Mutating a minibinder against nucleoid-associated protein DCX74_01205

The target was nucleoid-associated protein DCX74_01205 from Bacillota: MNLQNMMMQARKMQKDIEKTKSELESKDYEGNSQFVTAVVSGNGKLKSINIDMEELASDDREILEDMVLVAVNNAIDKMEKDKEEKFGKYGQMFNGLM

The starting binder was: SEKEEDLEAILVILKALIIALEIFKILGYKGEHVKKAREYFDFLEEQMKKHGVFTGDSKLAKKIKKAYEKAKKKLEKLEKQ

Structure prediction before any mutation:
């Protein structure tokens, strides 16, 4: 094993990871289900839910709850996809360094 | 000197390992990725022992020990999730 080769690869990778991490953490992800919009941050917090309805009948509650679940999960799916697209290559960083 | 170059390399690699472990936390990585990170950490620990880092009191040795403890803590947290 060559420590100097490992160090050179580590320096290059560190710069790339720091930039990518900053970009991901600054993003918001929007999910939608009809009249429901959910926003999740890149750090995993649910930031907002907007329900664009003027009236809610008594038998609409379960339908609305389902729409909220779908909107939130849609936002989370987008965030997780973006994480994998941006960071997935670093999951193999230890496989070839040694 | 060659010894000092190796010590600097160990420090740089430990710092990169710390960052990689943060990425594994972000991605929710478990199992095989964390096992590979443990193998890397153990290799660096062996290099530190070989170079006398744990018994040294130089400024560089102290920096390496600090980075080592930080990496160890982060790795252990990932292994327990």
């Amino acid at each position: 094993m060559n420590l100097q080769n490992m160090m050179m690869q580590a320096r290059k990778m560190q710069k790339d990871i720091e930039k990518t991490k900053s970009e991901l953490e600054s993003k918001d992800y929007e999910g939608n289900s009809q009249f429901v919009t959910a926003v999740v941050s890149g750090n995993g917090k649910l930031k907002s839910i907007n329900i664009d309805m003027e009236e809610l009948a008594s038998d609409d509650r379960e339908i609305l709850e389902d729409m909220v679940l779908v909107a939130v999960n849609n936002a989370i799916d987008k965030m997780e996809k973006d994480k994998e697209e941006k960071f997935g290559k670093y999951g193999q960083m230890f496989n070839g360094l040694m | 000197s060659e010894k000092e170059e190796d010590l600097e390399a160990i420090l740089v690699i430990l710092k990169a390992l710390i960052i990689a472990l943060e990425i594994f936390k972000i991605l929710g990585y478990k199992g095989e990725h964390v096992k590979k990170a443990r193998e890397y950490f153990d290799f660096l620990e062996e290099q530190m022992k070989k170079h006398g880092v744990f018994t040294g009191d130089s400024k560089l040795a102290k920096k390496i020990k600090k980075a080592y403890e930080k990496a160890k803590k982060k790795l252990e947290k990932l292994e327990k999730q």

No binder here was made or tested; all structures and binding effects are predictions.

Step 1 put tryptophan in place of the binder's Asp6, which touched target Leu3, and valine in place of Ile13, which lay against target Leu3, Met6 and Met7. The predicted consequence was weaker binding. The variant could not be placed reliably, so the cause remained unclear.

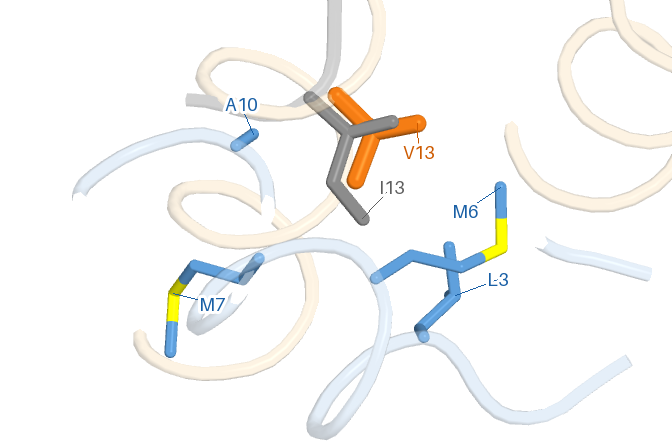
Valine in place of Ile13 near target Leu3, Met6 and Met7, with the old side chain gray, the new one orange and target residues blue. Here and below, any dashes link polar atoms that lie close in one sampled model; some don't hold up in repeat predictions, and the text doesn't count them.

Step 2 tried histidine in place of Phe24 and arginine in place of Tyr29, which touched target Phe94 and Gly91 respectively. Against the starting design, modelled binding was judged worse. Arg29 gained a salt bridge to target Glu84 and a hydrogen bond to the Gly88 backbone, but His24 left Phe94 for Gly91, and binder Glu22 lost its salt bridge to target Lys21. The polar gains apparently could not cover the losses.

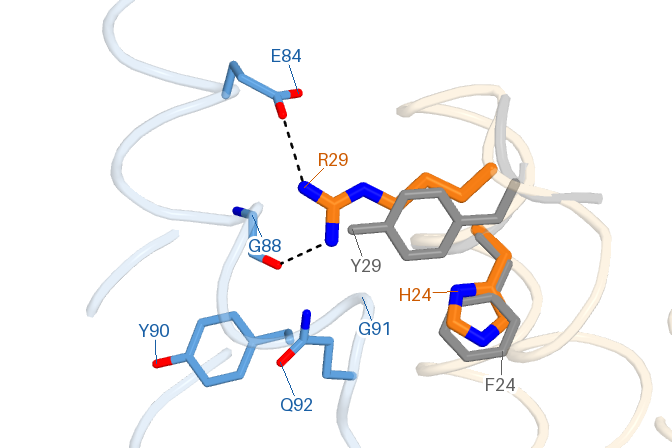
Arginine in place of Tyr29 and histidine in place of Phe24 near target Glu84, Gly88 and Gly91, with the old binder overlaid on the new pose.

Step 3 put tyrosine in place of both Ala9 and Phe24, and arginine in place of Tyr40. Ala9 had touched target Leu3 and Met7; both rings met target Phe94, with Tyr40 also reaching Met6 and Leu97. As a result, predicted affinity decreased. No dependable pose emerged, though a charge would plausibly suit this greasy patch poorly.

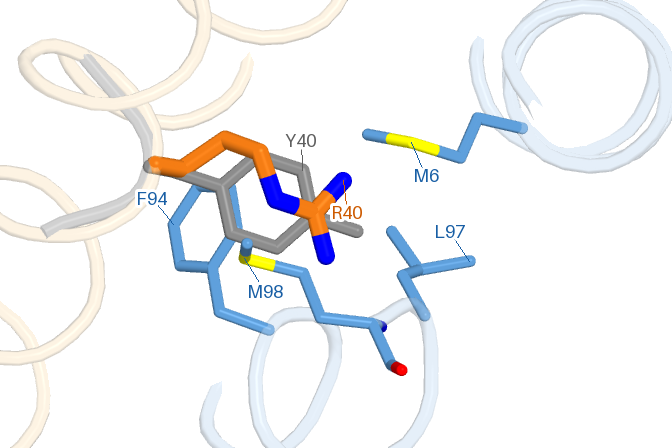
Arginine in place of Tyr40, overlaid on the earlier pose, near target Met6, Phe94 and Leu97.

Step 4 introduced leucine in place of Glu5, whose backbone hydrogen-bonded to target Gln4, and methionine in place of both Phe24, on target Phe94, and Phe43, among target Met1, Leu3, Met6 and Met98. Computed affinity came out about level, and the starting design stayed. The backbone bond survived and Met24 kept a hydrophobic contact with Phe94, while Met43 retained only Met1.

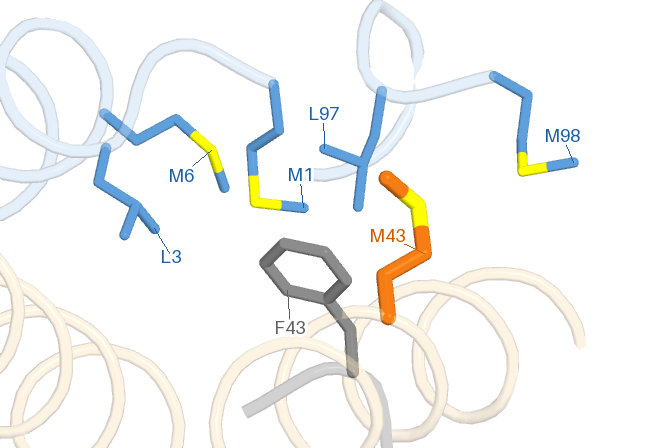
Methionine in place of Phe43 near target Met1, Leu3, Met6 and Met98.

Step 5 put tryptophan in place of Ile13, methionine in place of Ile26 and isoleucine in place of Tyr40. Ile13 and Tyr40 had shared target Met6, while Ile26 met target Lys21, Lys83 and Phe87. Afterwards, expected affinity was lower. Tryptophan may have been too bulky, but there was no trustworthy pose to check.

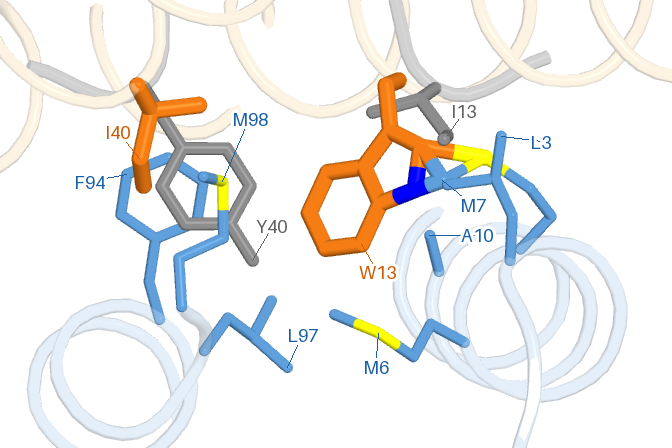
Tryptophan in place of Ile13 and isoleucine in place of Tyr40 near target Met6, Met7 and Phe94.

Step 6 tried phenylalanine in place of both Ala16, which touched only target Ala10, and Ile26, on target Lys21, Lys83 and Phe87. The predicted consequence was stronger binding, making this the current lead. Phe16 spread across target Ala10, Met13, Gln14 and Met93, while Phe26 kept Lys83 and Phe87. Covering surface beyond alanine's reach probably outweighed the loss of binder Glu22's salt bridge, though neither mutation was tested alone.

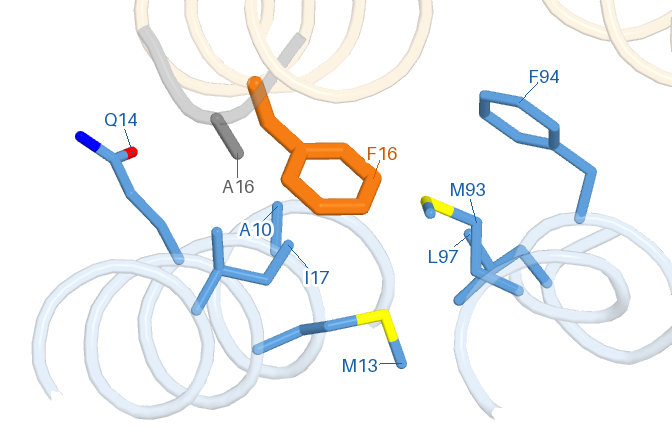
Phenylalanine in place of Ala16 near target Ala10, Met13, Gln14 and Met93.

Step 7 combined phenylalanine in place of Ala20, glutamate in place of Ala37 and phenylalanine in place of Gln47. Both alanines had touched target Phe94, Ala20 also Met93, and Gln47 target Leu3. Against the current lead, modelled binding was judged far worse. Phe20 met target Tyr90, Gly91 and Phe94, but binder Phe24 lost Phe94. Glu37 sat against that same ring, probably a costly place for a charge.

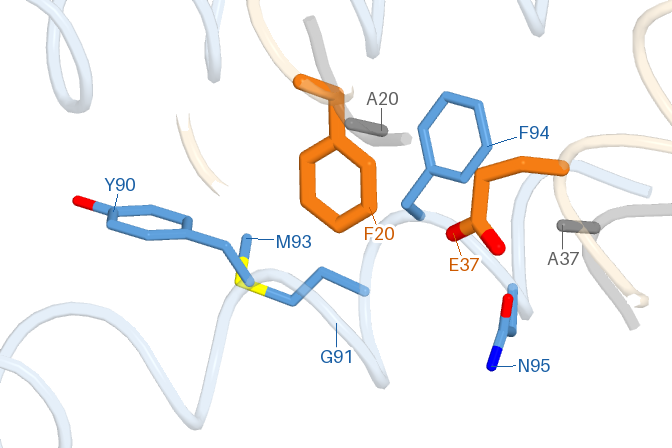
Phenylalanine in place of Ala20 and glutamate in place of Ala37 near target Tyr90, Gly91 and Phe94.

Step 8 put tyrosine in place of Ile23, on target Ile17 and Phe87, and isoleucine in place of Ala37, on target Phe94. Predicted affinity roughly held, and neither mutation was kept. The binder shifted, with Tyr23 meeting target Lys21, Lys83 and Phe87, and Ile37 target Met98. A new salt bridge from binder Lys25 to target Glu80 came with losses elsewhere, suggesting an even trade.

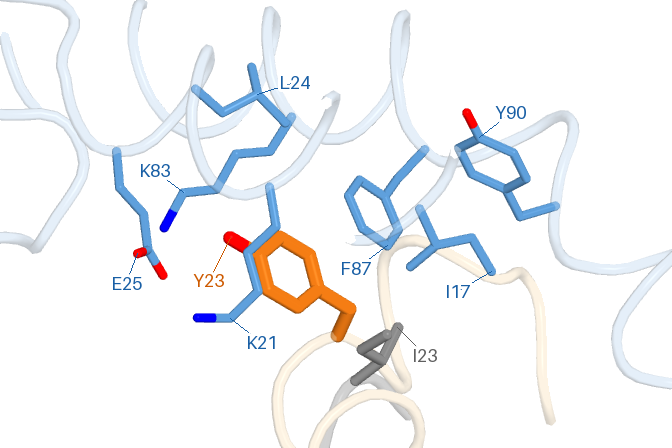
Tyrosine in place of Ile23 near target Ile17, Lys21, Lys83 and Phe87.

Step 9 introduced leucine in place of Glu8, which had no stable partner; valine in place of Ile23, on target Ile17 and Phe87; and glutamate in place of His33, which hydrogen-bonded to the backbone of target Gly91. Computed affinity went up, and all three were carried forward. Leu8 remained unengaged, Val23 kept only Phe87, and Glu33 touched Gly91 without the bond. These contacts did not explain the gain.

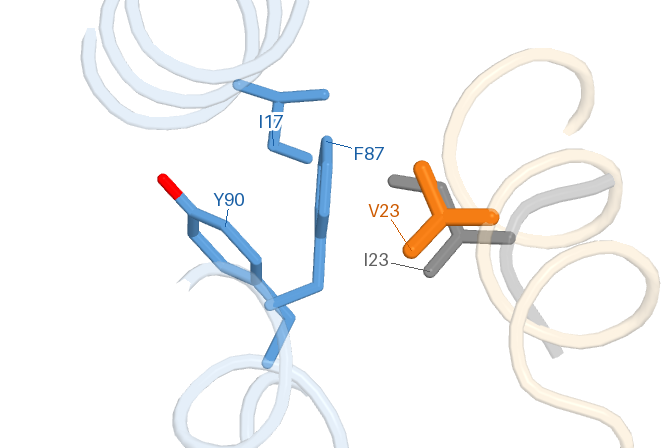
Valine in place of Ile23 near target Ile17, Phe87 and Tyr90.

Step 10 put tryptophan in place of Ala9, on target Leu3 and Met7; tyrosine in place of Phe24, on target Gly91, Met93 and Phe94; and methionine in place of Phe43, on target Met6 and Met98. Afterwards, expected affinity was much lower. In a shifted pose, Trp9 met Leu3 and Met6, Tyr24 kept only Gly91, and Met43 only Met98. Lost hydrophobic packing probably contributed.

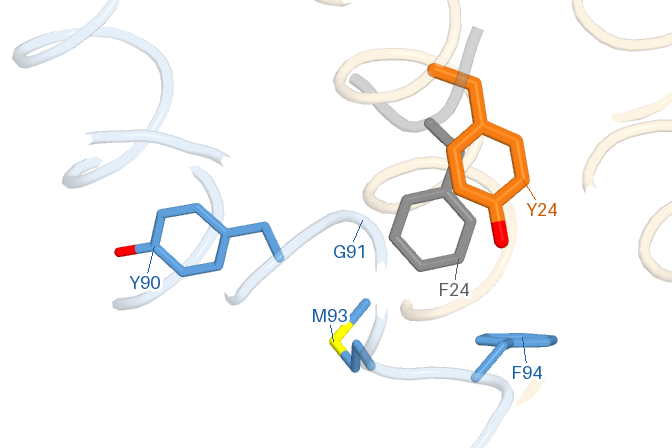
Tyrosine in place of Phe24 near target Gly91, Met93 and Phe94.

Step 11 tried isoleucine in place of Val12, on target Met7 and Arg11, and phenylalanine in place of Ala20, on target Met93 and Phe94. The predicted consequence was greatly weakened binding. Phe20 settled among target Met13, Tyr90, Met93, Phe94 and Leu97, and Ile12 against target Leu3, Met6 and Met7. The binder had moved, however, and losing its hydrogen bond to target Gln4 and some packing on Leu3 may have cost more.

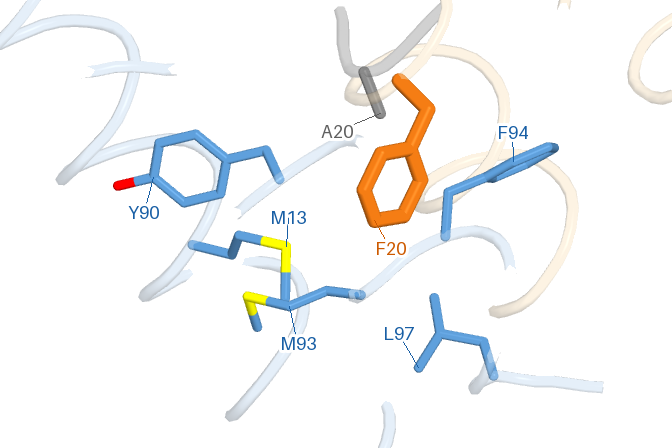
Phenylalanine in place of Ala20 near target Met13, Tyr90, Met93, Phe94 and Leu97.

Step 12 combined aspartate in place of Glu5, bonded to target Gln4; tryptophan in place of Phe24, on target Gly91, Met93 and Phe94; and tyrosine in place of Phe43, on target Met6 and Met98. Modelled binding was judged far worse than the current lead's. The binder shifted, Asp5 only grazed target Leu3, Trp24 met Phe94 and Met98, and Tyr43 disengaged. The larger rings may not have fitted the old arrangement.

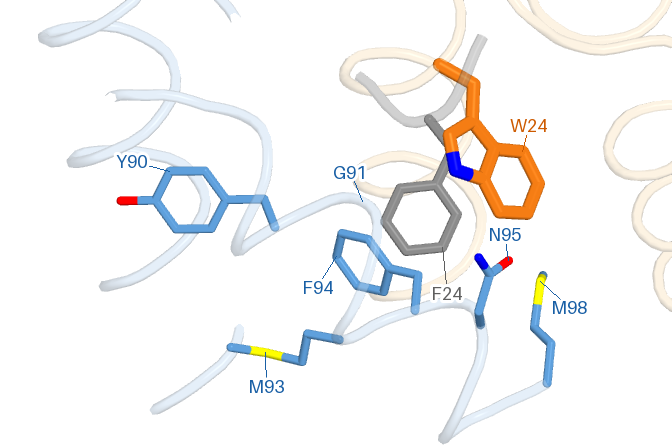
Tryptophan in place of Phe24 near target Gly91, Met93, Phe94 and Met98.

Step 13 put phenylalanine in place of Ala20, on target Met93 and Phe94, and isoleucine in place of Leu60, which had no lasting target contact. As a result, predicted affinity decreased. Ile60 stayed unengaged, while Phe20 added target Tyr90 and Met98. The ring probably caused the accompanying shift, which again cost contacts near the target's amino terminus.

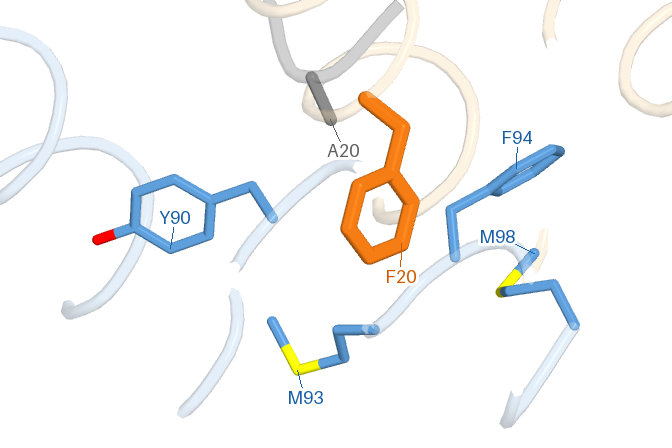
Phenylalanine in place of Ala20 near target Tyr90, Met93, Phe94 and Met98.

Step 14 introduced tryptophan in place of Phe26, on target Leu24, Lys83 and Phe87; phenylalanine in place of Gln47, on target Leu3; and glutamine in place of His51, which brushed Leu3. Computed affinity was essentially flat, and the current lead stood. Trp26 and Phe47 kept their predecessors' partners and Gln51 had none, so the extra bulk apparently bought nothing.

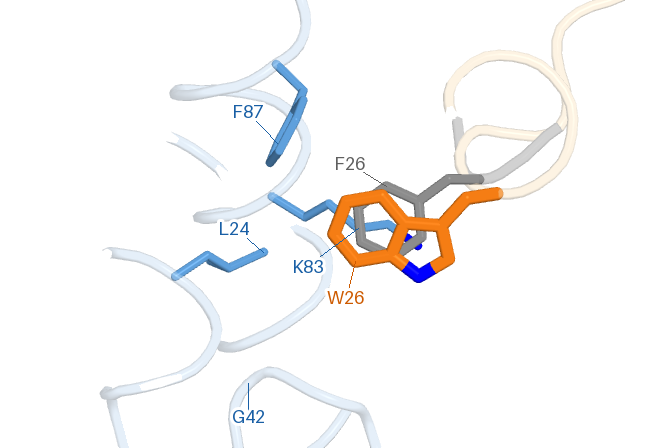
Tryptophan in place of Phe26 near target Leu24, Lys83 and Phe87.

Step 15 put methionine in place of Lys15, which lacked a stable partner; asparagine in place of Ile19, on target Gln14; and phenylalanine in place of Ala20, on target Met93 and Phe94. Afterwards, expected affinity was higher, and this became the current lead. The binder shifted, with Met15 lying on target Met7, Ala10 and Arg11. Asn19 hydrogen-bonded to the backbone of target Ala10 and touched Met13, Gln14 and Ile17. Phe20 had the same partners as in step 11, which suggests that the ring paid off only when its neighbours suited the new pose.

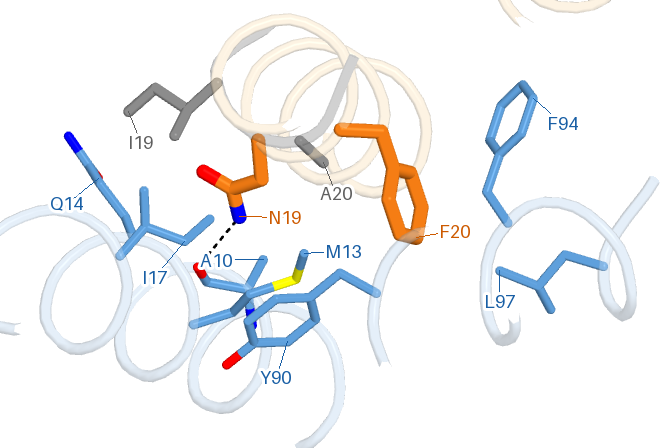
Phenylalanine in place of Ala20 and asparagine in place of Ile19 near target Ala10, Met13, Tyr90 and Phe94.

Step 16 tried tryptophan in place of Phe20, in the cluster around target Met93; histidine in place of Phe24, on target Phe94; and methionine in place of Tyr40, on target Met98. The predicted consequence was much weaker binding. Met40 added Phe94, but Trp20 kept only that residue and His24 moved to target Gly91. The indole probably could not sit where the phenyl ring had.

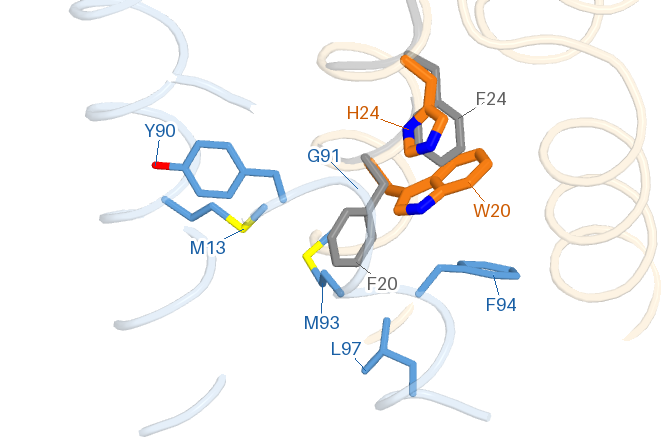
Tryptophan in place of Phe20 and histidine in place of Phe24 near target Tyr90, Gly91, Met93 and Phe94.

Step 17 put methionine in place of Ala9, on target Leu3, and isoleucine in place of Phe24, on target Phe94. Against the current lead, modelled binding was judged worse. Met9 gained target Met6 as binder Phe16 lost it, and Ile24 made no lasting contact. The short, branched side chain probably could not reach Phe94.

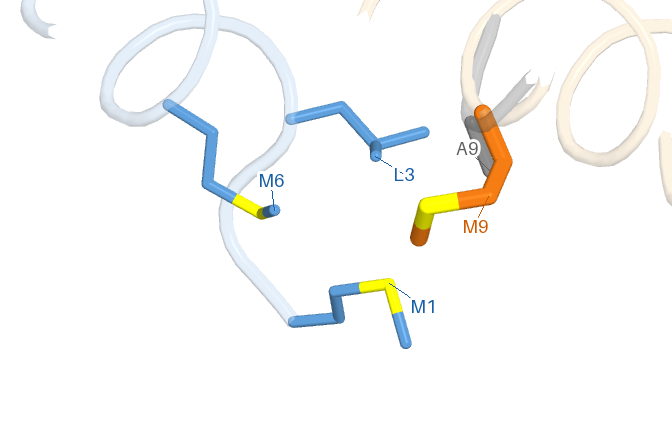
Methionine in place of Ala9 near target Met1, Leu3 and Met6.

Step 18 combined glutamine in place of Met15, on target Met7, Ala10 and Arg11; aspartate in place of Glu22, again salt-bridged to target Lys21; and glutamine in place of Phe26, among target Lys21, Leu24, Glu25, Lys83 and Phe87. As a result, predicted affinity fell sharply. All three positions lost hold and the binder slid, regaining some early contacts. Polar amides were probably poor substitutes for two hydrophobic anchors.

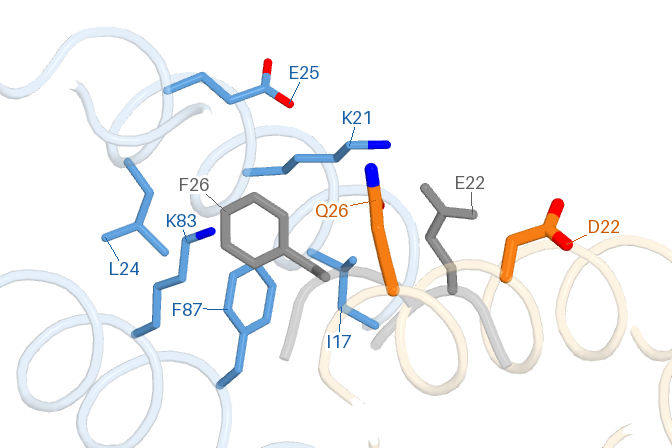
Glutamine in place of Phe26 and aspartate in place of Glu22 near target Lys21, Leu24, Lys83 and Phe87.

Step 19 introduced methionine in place of Leu17, which brushed target Phe94; aspartate in place of Glu22, paired with target Lys21; and asparagine in place of Glu33, which grazed target Phe94 and Asn95. Computed affinity stayed about level, and none was kept. Met17 brushed target Met98, Asn33 stayed marginal and Asp22 lost the salt bridge. That bridge therefore seemed dispensable, pointing to the glutamines as the likelier trouble in step 18.

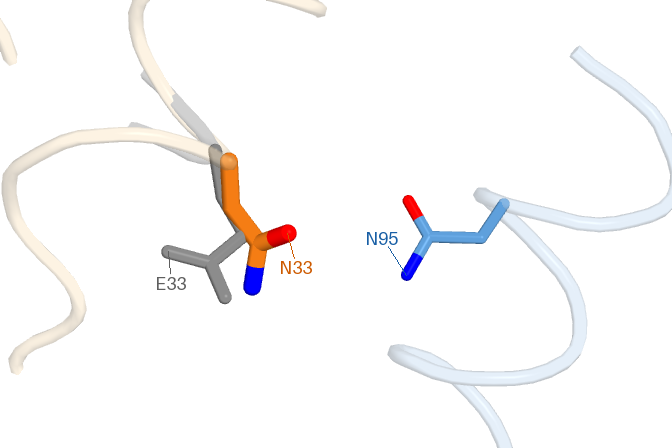
Asparagine in place of Glu33 near target Asn95.

The best design came from step 15 and was predicted to bind far better than the start. It carried Leu8, Met15, Phe16, Asn19, Phe20, Val23, Phe26 and Glu33: SEKEEDLLAILVILMFLINFLEVFKFLGYKGEEVKKAREYFDFLEEQMKKHGVFTGDSKLAKKIKKAYEKAKKKLEKLEKQ

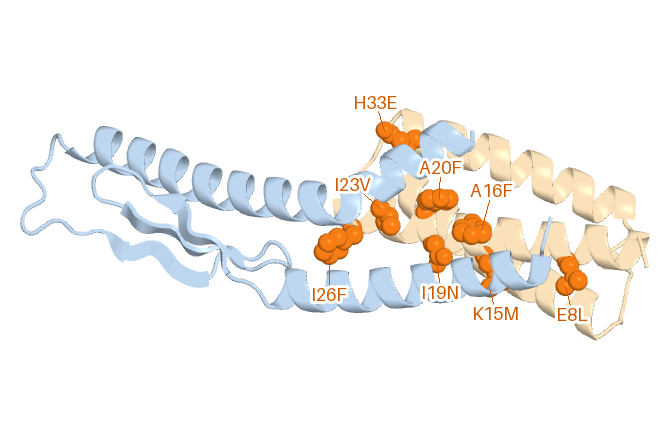
The final complex, with the target pale blue, the binder pale orange and side chains that differ from the start as orange spheres.

The predictions favored a mostly hydrophobic face along the binder's first helix. At one end, Leu8, a small Ala9, Val12 and Met15 covered the patch around target Leu3, Met6 and Met7. In the middle, Phe16 lay over target Ala10 and Met13, Asn19 supplied a hydrogen bond to the target backbone, and Phe20 filled the cluster of target Met13, Tyr90, Met93, Phe94 and Leu97. Farther along, Phe24 held target Phe94, while Val23, an aromatic residue at 26 and Leu27 surrounded target Phe87.

Because mutations came in groups, the warnings are inferences. The predictions disfavored phenylalanine at binder position 20 without the changes at 15 and 19, tryptophan at 20, larger residues at 9, and glutamines at 15 and 26. Among replacements for Phe24, only methionine appeared in a variant that held level. Added salt bridges never accompanied a gain; what the predictions favored was nonpolar side chains sized to fit together in one pose.